# Fitting a minibinder to the loops of an Akkermansia protein

A leucine sits on a loop of the target, next to a valine and flanked by acidic residues, so greasy and charged side chains share one small surface. The target is a DUF6088 family protein from an unclassified Akkermansia, possibly just one domain of it. All structures and changes in binding described here are computed, and none is measured.

Target sequence: MIYRIRGMGRGSVFSPLDFYDLGSRDAVASALKRLKQAGSIRHLARALYDFPKEDEVLGALDPELEVVIKALERRENMNIYPSEAYAAYGLGLTEQVPMNPVFVALRPMTVQCGVRTIKIRKAPVKILAIKSRVSMSVTQALKWIGPQQVNDDRISHLSLVLTEIQKAQLLKDIRYMPLNQHDVIRRIANVSR

Starting binder, 63 residues: MTEIEKVLRRIDYMLRSPGGVSEERIQLVMDLARELAKRESDGKVIEGIAKMERKFPSIIKEQ

Co-folded model of the target and the binder:
């Protein structure tokens, strides 16, 4: 087990599920507990561990947010999507880094992970039918901004940043998005009313 | 790893890990980066500082 963790590298995040090819559920859980007790790995939250990077100034680093989210997706067997200010930030619609990022998924949860709290809210089932992660980011960002508050500069920015493939997928996914976003979505994809 | 490389790595980490570093520690890293920029005049460090100031305007104090 420890050799696999070292091979994953510092900054990796994992759960017992990532090691079920090496042994039984009980054997894997016991091995992770022993490695934590020995100080070889860090316990982040229930059934979540990391192999932390070190920094001279910052000390033991919290894992990068994307790495934590990908580990949670594997553990929970569900997709987890940026929401609210974090979705808007990821699309370049806001300049400031949100210090309390929020996500949406099939099941809600809150994970205390190092110095931050990761909040995952339940999304409506209709929204979760969206196929494209970029489409999900767009509808989450528009919900947070309010489609009436999306000016021409924001539409032009999104039209520039999204690829033609992503725009086509946005138009396919539009049927799962709130009706009050549809005009803005069509403008982003360069489709006349 | 050079001092420039360490500063750029910390900036990249803070940008990629929202909420993963306290406001006090963000300010410490930025103070160290500004001191380095005075000594080395590295374009990547100067650009990194400017990017952080735009991304964390309520946290990073001038000087």
């Amino acid at each position: 087990m420890i050799y696999r963790i070292r091979g994953m590298g510092r900054g990796s995040v994992f759960s017992p599920l990532d090691f079920y090819d090496l042994g039984s559920r009980d054997a894997v859980a016991s091995a992770l507990k022993r490695l934590k007790q020995a100080g070889s790995i860090r316990h982040l939250a229930r059934a979540l561990y990391d192999f932390p990077k070190e920094d001279e100034v910052l000390g033991a680093l919290d894992p990068e947010l994307e790495v934590v989210i990908k580990a949670l997706e594997r553990r929970e067997n569900m997709n987890i999507y940026p929401s609210e200010a974090y979705a808007a930030y990821g699309l370049g619609l806001t300049e400031q880094v949100p210090m309390n990022p929020v996500f949406v998924a099939l099941r809600p949860m809150t994970v205390q992970c190092g110095v931050r709290t990761i909040k995952i809210r339940k999304a409506p089932v209709k929204i979760l039918a969206i196929k494209s992660r970029v489409s999900m980011s767009v509808t989450q960002a528009l919900k947070w901004i309010g489609p009436q508050q999306v000016n021409d500069d924001r539409i032009s920015h999104l039209s520039l940043v999204l690829t033609e493939i992503q725009k086509a997928q946005l138009l396919k996914d539009i049927r799962y998005m709130p009706l009050n976003q549809h005009d803005v979505i069509r403008r982003i994809a360069n489709v006349s009313r | 790893m050079t001092e420039i490389e360490k500063v750029l790595r910390r900036i990249d980490y803070m940008l990629r890990s929202p909420g993963g570093v306290s406001e006090e520690r963000i300010q410490l890293v930025m103070d160290l980066a500004r001191e380095l920029a005075k000594r080395e005049s590295d374009g990547k460090v100067i650009e990194g500082i400017a990017k952080m100031e735009r991304k964390f305007p309520s946290i990073i104090k001038e000087q």

The binder's first two helices face the target's loop from Asp55 to Glu64, which holds that leucine, Leu58. Its third helix meets another target loop, from Glu95 to Met99. Each step changes the parent, the best design so far. Changed residues always belong to the binder, and the partners they touch belong to the target.

## Helix 1 and the loop that follows it

Step 1 changes Arg10 to Leu and Tyr13 to Met in helix 1, and Lys55 to Glu in helix 3. Arg10 forms a salt bridge with Asp55 and rests on Val57. Tyr13 lies against Leu58, Leu61, Asp62 and Glu64, hydrogen bonding to the Asp62 backbone. Lys55 pairs with Glu95, touches Tyr89 and bonds backbone to backbone with Val97.

Predicted binding is much weaker, and no reliable placement of the binder emerges. Removing positive charges and adding a negative one probably suits these acidic loops poorly, though no single change can be blamed.

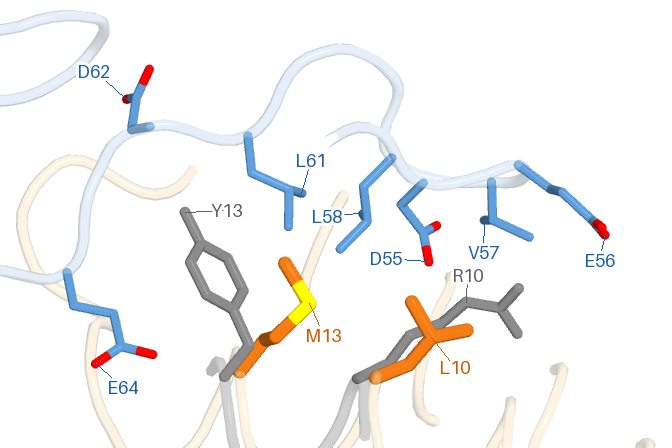
Arg10 to Leu and Tyr13 to Met near the target's Asp55, Val57, Leu58 and Asp62, with old side chains gray, new ones orange and target residues blue. Dashes in these pictures mark polar contacts in a single prediction; the text goes by what most predictions agree on, which may be fewer bonds.

Step 2 changes Arg16 to Asn at the end of helix 1, Gly20 to Ala in the next loop, and Leu28 to Lys and Val29 to Gln in helix 2. Arg16 pairs with Glu64, Gly20 grazes Asp62, Val115 and Arg116, Leu28 covers Val57, and Val29 covers Leu58.

The variant's predicted binding is far weaker, with its position uncertain. Losing a salt bridge and the nonpolar cover on Leu58 could both contribute.

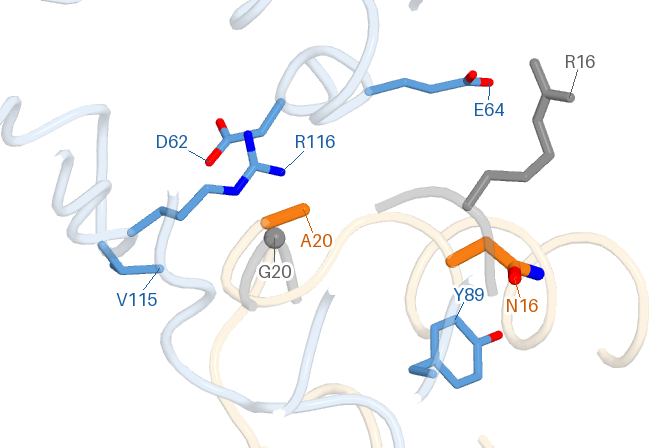
Gly20 to Ala and Arg16 to Asn beside the target's Asp62, Glu64, Val115 and Arg116.

Step 3 changes Ser17 to Pro, Pro18 to Ala and Ile59 to His in loops, and Arg54 to Gln in helix 3. Ser17 skims Pro63 through Leu65 and Arg116, while Pro18 rests on Leu65 and Val97. Arg54 pairs with Glu95, and Ile59 touches Met99.

Predicted binding becomes much weaker, and the complex cannot be modelled with confidence. Moving a proline may reshape the loop, and glutamine cannot replace arginine's charge.

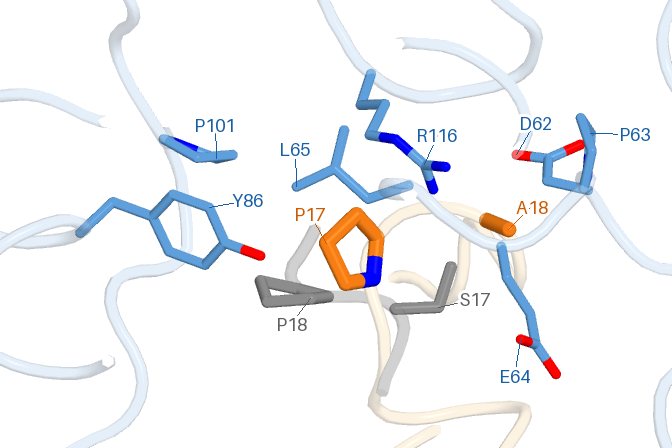
Pro18 to Ala and Ser17 to Pro near the target's Pro63, Glu64, Leu65 and Arg116.

## Around the target's Val57 and Leu58

Step 4 changes only Arg25 to Lys in helix 2. The arginine lies against Leu58 and hydrogen bonds to the Val57 backbone.

Predicted binding is essentially unchanged, so the parent stays. Lysine also lies against Leu58 and bonds to that residue's backbone instead. Both side chains offer a long nonpolar stem and a hydrogen-bond donor, which probably makes them interchangeable here.

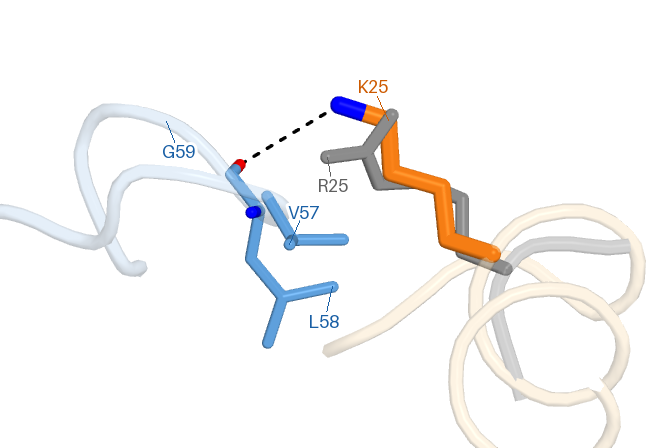
Arg25 to Lys beside the target's Val57, Leu58 and Gly59.

Step 5 changes Arg10 to Tyr, Pro18 to Leu, Arg25 to Val and Leu28 to Ile. In the parent, Arg10 pairs with Asp55, Pro18 touches Leu65 and Val97, and Arg25 and Leu28 hold Leu58 and Val57.

The result is weaker predicted binding, and the binder shifts. Tyr10 hydrogen bonds to Asp55, and Leu18 reaches Leu44, Pro63, Val68, Cys113 and Ile118. However, Val25 and Ile28 make no lasting contact, and the binder's Lys6 and Arg9 lose their salt bridges to Glu56 and Asp55. The new nonpolar contacts apparently fail to repay the loosened hold on the acidic loop.

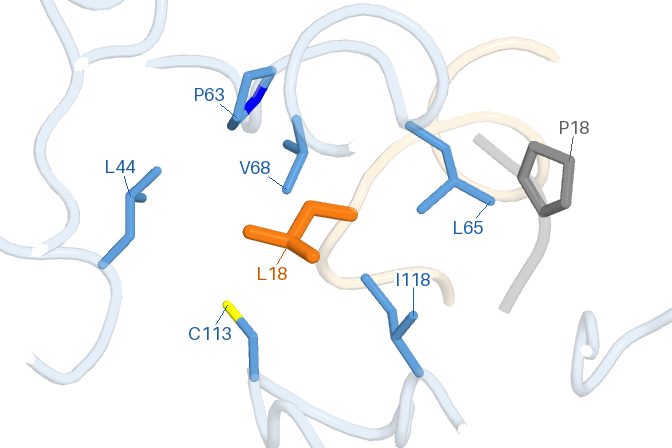
Pro18 to Leu among the target's Leu44, Pro63, Leu65, Val68, Cys113 and Ile118.

Step 6 changes Arg10 to Asn, Arg54 to Ser and Phe56 to Val. The arginines pair with Asp55 and Glu95 respectively, and Phe56, just past helix 3, covers Val97 and Met99.

Here predicted binding is far weaker, without a dependable binding position. All the replacements are shorter and none is charged, so they probably give up both reach and attraction to the acids.

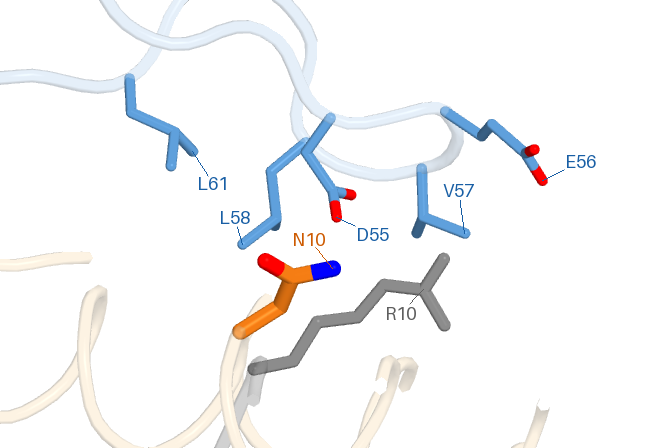
Arg10 to Asn near the target's Asp55, Glu56, Val57 and Leu58.

## Helix 3 and the target's Gln96 and Val97

Step 7 changes Ser17 to Asn, Arg25 to Lys, Leu28 to Lys and Lys55 to Arg. Ser17 only brushes the target, Arg25 and Leu28 sit on Leu58 and Val57, and Lys55 contacts Tyr89, Glu95 and Val97.

Predicted binding is much stronger, and this variant becomes the parent. Asn17 hydrogen bonds to Arg116, Lys25 behaves as in step 4, and Lys28 still rests on Val57. Arg55 gives up the Glu95 salt bridge but lies along Gln96, hydrogen bonding to it and to the Val97 backbone. The binder's Arg10 and Met14 also gain contact with Leu58. This step alone cannot divide the credit among the changes.

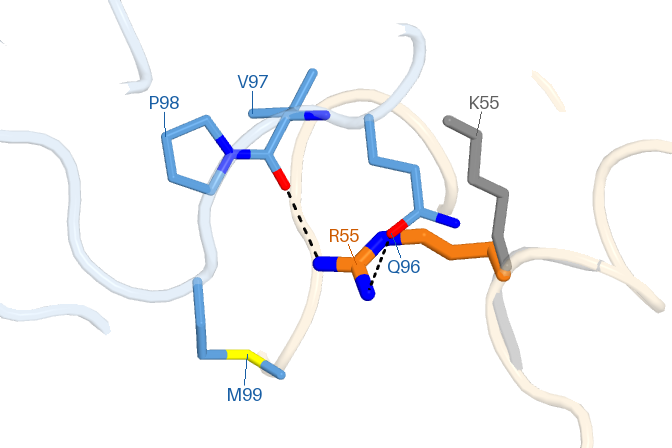
Lys55 to Arg beside the target's Gln96, Val97, Pro98 and Met99.

Step 8 changes Arg55 back to Lys and nothing else, replacing the side chain that holds Gln96 and the Val97 backbone.

This makes predicted binding much weaker. Lysine touches Tyr89 and Val97 and bonds to Val97 through its own backbone, but it misses Gln96. Farther away, the binder's Met14 leaves Leu58, and its Arg16 and Asn17 lose their bonds to Arg116. Since the charge is the same, arginine's broad, flat tip with several hydrogen-bond donors is the likely advantage, perhaps steadying the whole binder.

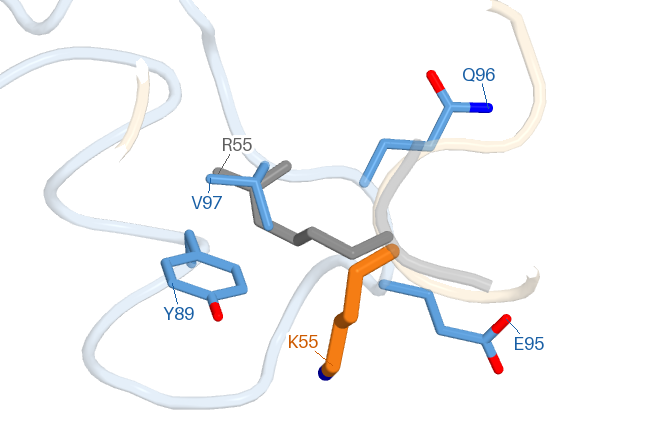
Arg55 to Lys near the target's Tyr89, Glu95, Gln96 and Val97.

## Along the target's Leu61 to Glu64

Step 9 changes Tyr13 to Trp, Arg16 to Glu, Gly19 to Leu and Arg55 to Asn. Tyr13 covers Leu58 and Leu61 and bonds to the Asp62 backbone, and Arg16 pairs with Glu64. Gly19, in the loop, grazes Met99 and Val115, while Arg55 holds Gln96.

Predicted binding is far weaker, and the binder moves. Leu19 nestles among Leu65, Tyr86, Val97, Met99 and Pro101. Yet Trp13 keeps only Leu61, Glu16 has no stable partner, and Asn55 makes only a backbone bond to Val97. As in step 5, an added leucine seems unable to offset losses elsewhere.

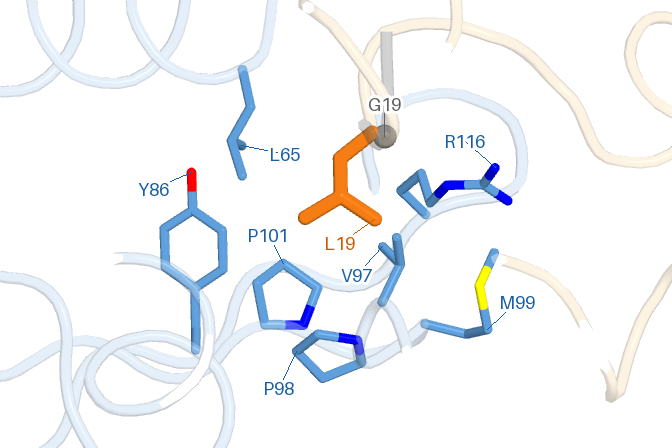
Gly19 to Leu among the target's Leu65, Tyr86, Val97, Met99 and Pro101.

Step 10 changes Tyr13 to Glu, Asn17 to Arg and Lys25 to Glu. Tyr13 and Lys25 both lie on Leu58 and bond to the target's backbone, and Asn17 bonds to Arg116.

The outcome is much weaker predicted binding, in a different orientation. Glu13 drops out of contact. Arg17 pairs with Glu64 but approaches the target's positive Lys53, and Glu25 touches Leu58 and Leu61 but sits near the negative Asp62. Like-charge repulsion and the missing aromatic ring are plausible causes.

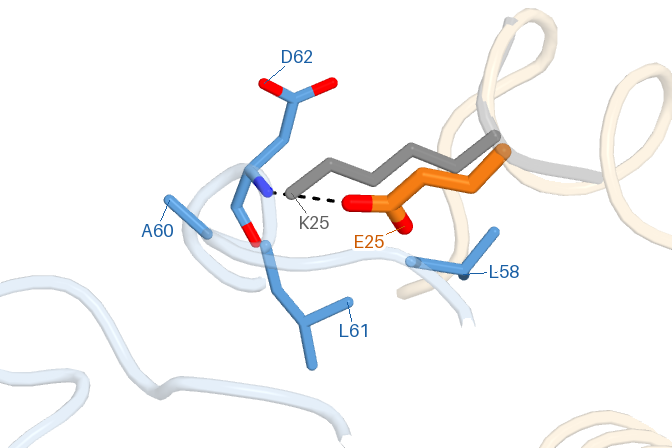
Lys25 to Glu near the target's Leu58, Ala60, Leu61 and Asp62.

## The rim of the interface

Step 11 changes Leu32 to Gln in helix 2, where the leucine now only brushes Val57.

Predicted binding is stronger, and Gln32 is carried forward. Glutamine touches Val57 just as lightly, so the contacts do not explain the gain. A polar side chain may simply suit this edge position.

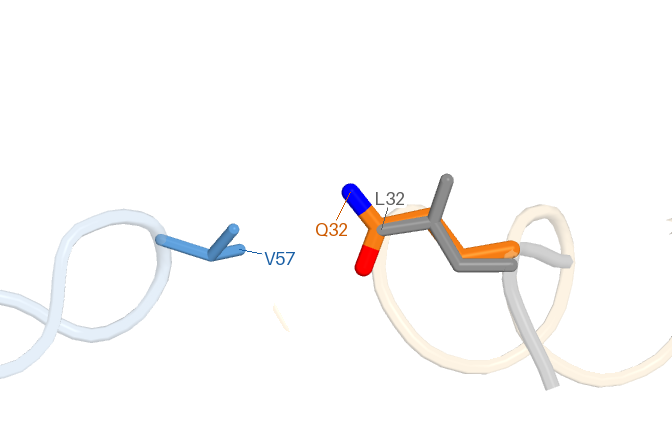
Leu32 to Gln near the target's Val57.

Step 12 changes Met52 to Leu in helix 3, at a position with no regular target contact.

Predicted binding turns out weaker. Leucine does not engage the target either, so any cause is probably indirect, perhaps in how the binder's helices fit together.

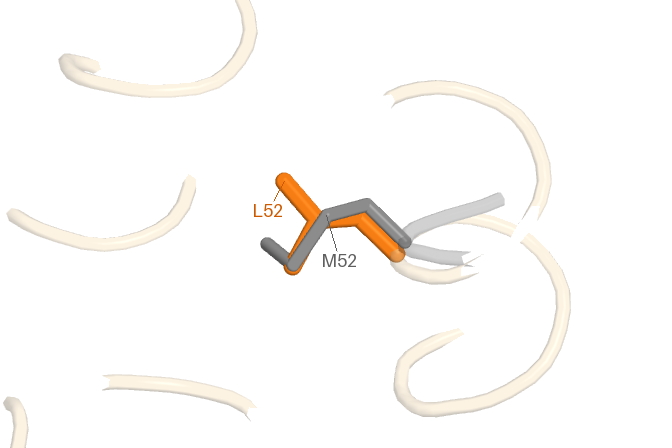
Met52 to Leu, with no target residue close enough to draw.

Step 13 changes Asp31 to Glu in helix 2, where the aspartate has no lasting partner on the target.

Predicted binding stays about the same, and the parent is kept. Glutamate retains the charge and likewise stays clear of the target.

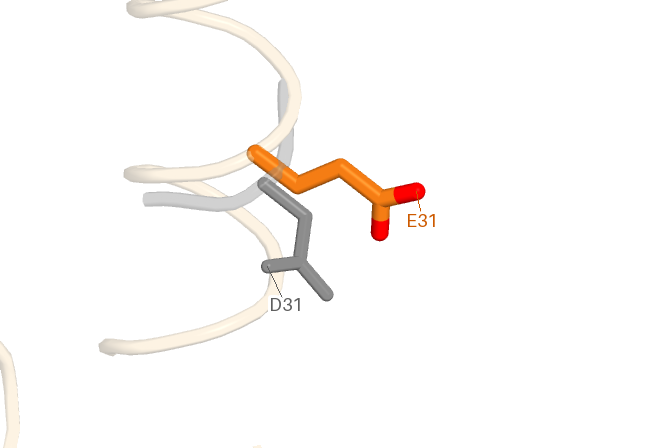
Asp31 to Glu, with no target residue within drawing range.

## The target's Glu56, Glu95 and their neighbours

Step 14 changes Lys6 to Arg and Tyr13 to Glu in helix 1, and Arg54 to Phe and Arg55 to Lys in helix 3. Lys6 pairs with Glu56, Tyr13 spans Leu58 to Asp62, Arg54 pairs with Glu95, and Arg55 holds Gln96 and Val97.

Predicted binding is much weaker, and the binder has no well-defined position. Lys55 was costly alone in step 8, and removing the tyrosine ring and the Glu95 salt bridge may add to the loss.

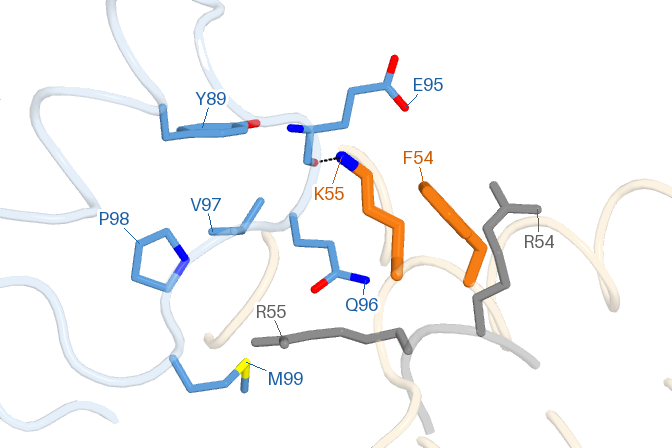
Arg55 to Lys and Arg54 to Phe near the target's Tyr89, Glu95, Gln96 and Val97.

Step 15 changes Arg55 to Lys alone, now in the parent carrying Gln32. The arginine still bonds to Gln96 and the Val97 backbone.

Once more, predicted binding is far weaker. Lysine keeps to Val97 and misses Gln96, while the binder's Met14 loses Leu58 and its Pro18 loses Met99. The repeat supports the inference that this site needs more than a positive charge.

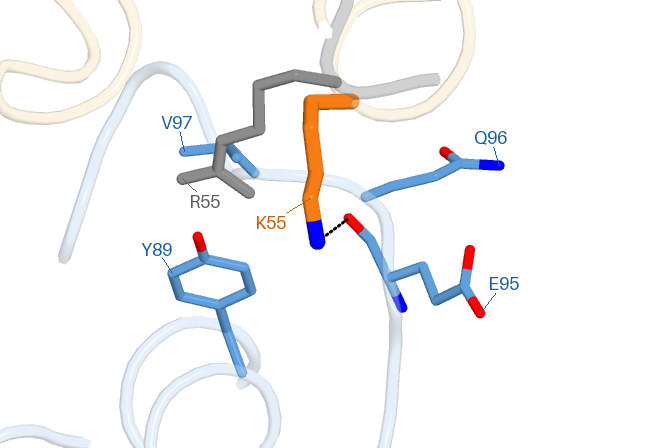
Arg55 to Lys beside the target's Glu95, Gln96 and Val97.

Step 16 changes Lys6 to Arg, Val21 to Ala in the loop, and Glu23 to Asp in helix 2. Lys6 pairs with Glu56, Val21 skims Leu58, and Glu23 makes no regular contact.

The variant shows stronger predicted binding and becomes the parent. Ala21 still skims Leu58, and neither Arg6 nor Asp23 holds the target. The binder's Pro18 gains contact with Arg116, while its Asn17 loses the bond there and its Arg10 loses a salt bridge to Glu56. These contacts do not account for the improvement, and none of the changes is tested alone.

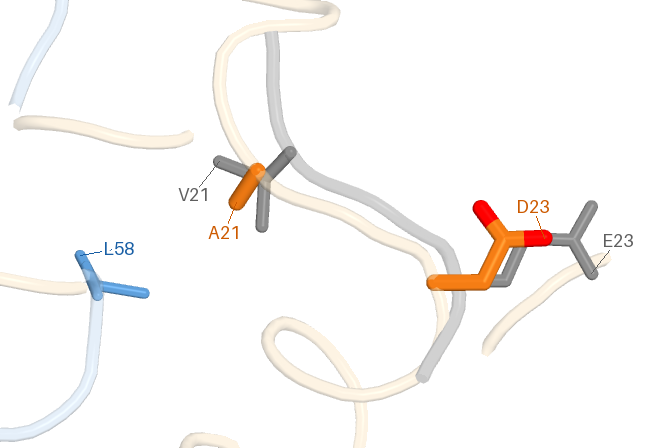
Val21 to Ala and Glu23 to Asp, shown with the target's Leu58.

## The assembled interface

The best design is the step 16 variant, with a confidently modelled interface and much stronger predicted binding than the start. It carries Arg6, Asn17, Ala21, Asp23, Lys25, Lys28, Gln32 and Arg55.

Final sequence: MTEIERVLRRIDYMLRNPGGASDEKIQKVMDQARELAKRESDGKVIEGIAKMERRFPSIIKEQ

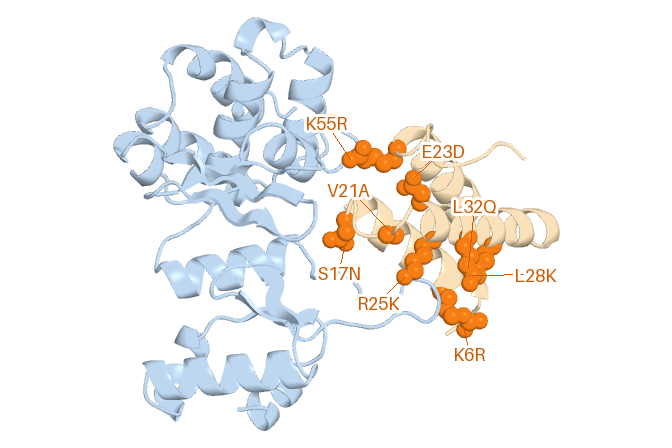
The whole final complex, with the target pale blue, the binder pale orange and side chains that differ from the start as orange spheres.

The predictions most clearly favor arginine over lysine at binder position 55, against the target's Gln96 and Val97 backbone. They also favor surrounding the target's Leu58 with the binder's Tyr13, Met14, Val29 and the stems of Arg10 and Lys25, with Lys28 on the neighbouring Val57. Position 25 accepts lysine or arginine, and position 32 does better with glutamine than leucine.

Around this core, the favored design sets its Arg9 and Arg10 against the target's Asp55, Arg16 against Glu64, and Arg54 against Glu95. Its Pro18 rests on the target's Val97, Met99 and Arg116. Support for these positions comes from modelled contacts and grouped changes, so it is less direct.

The predictions argue against placing acids opposite the target's acidic loops, replacing the binder's Tyr13 or Met52, and trading salt bridges for extra nonpolar bulk in the binder's loop.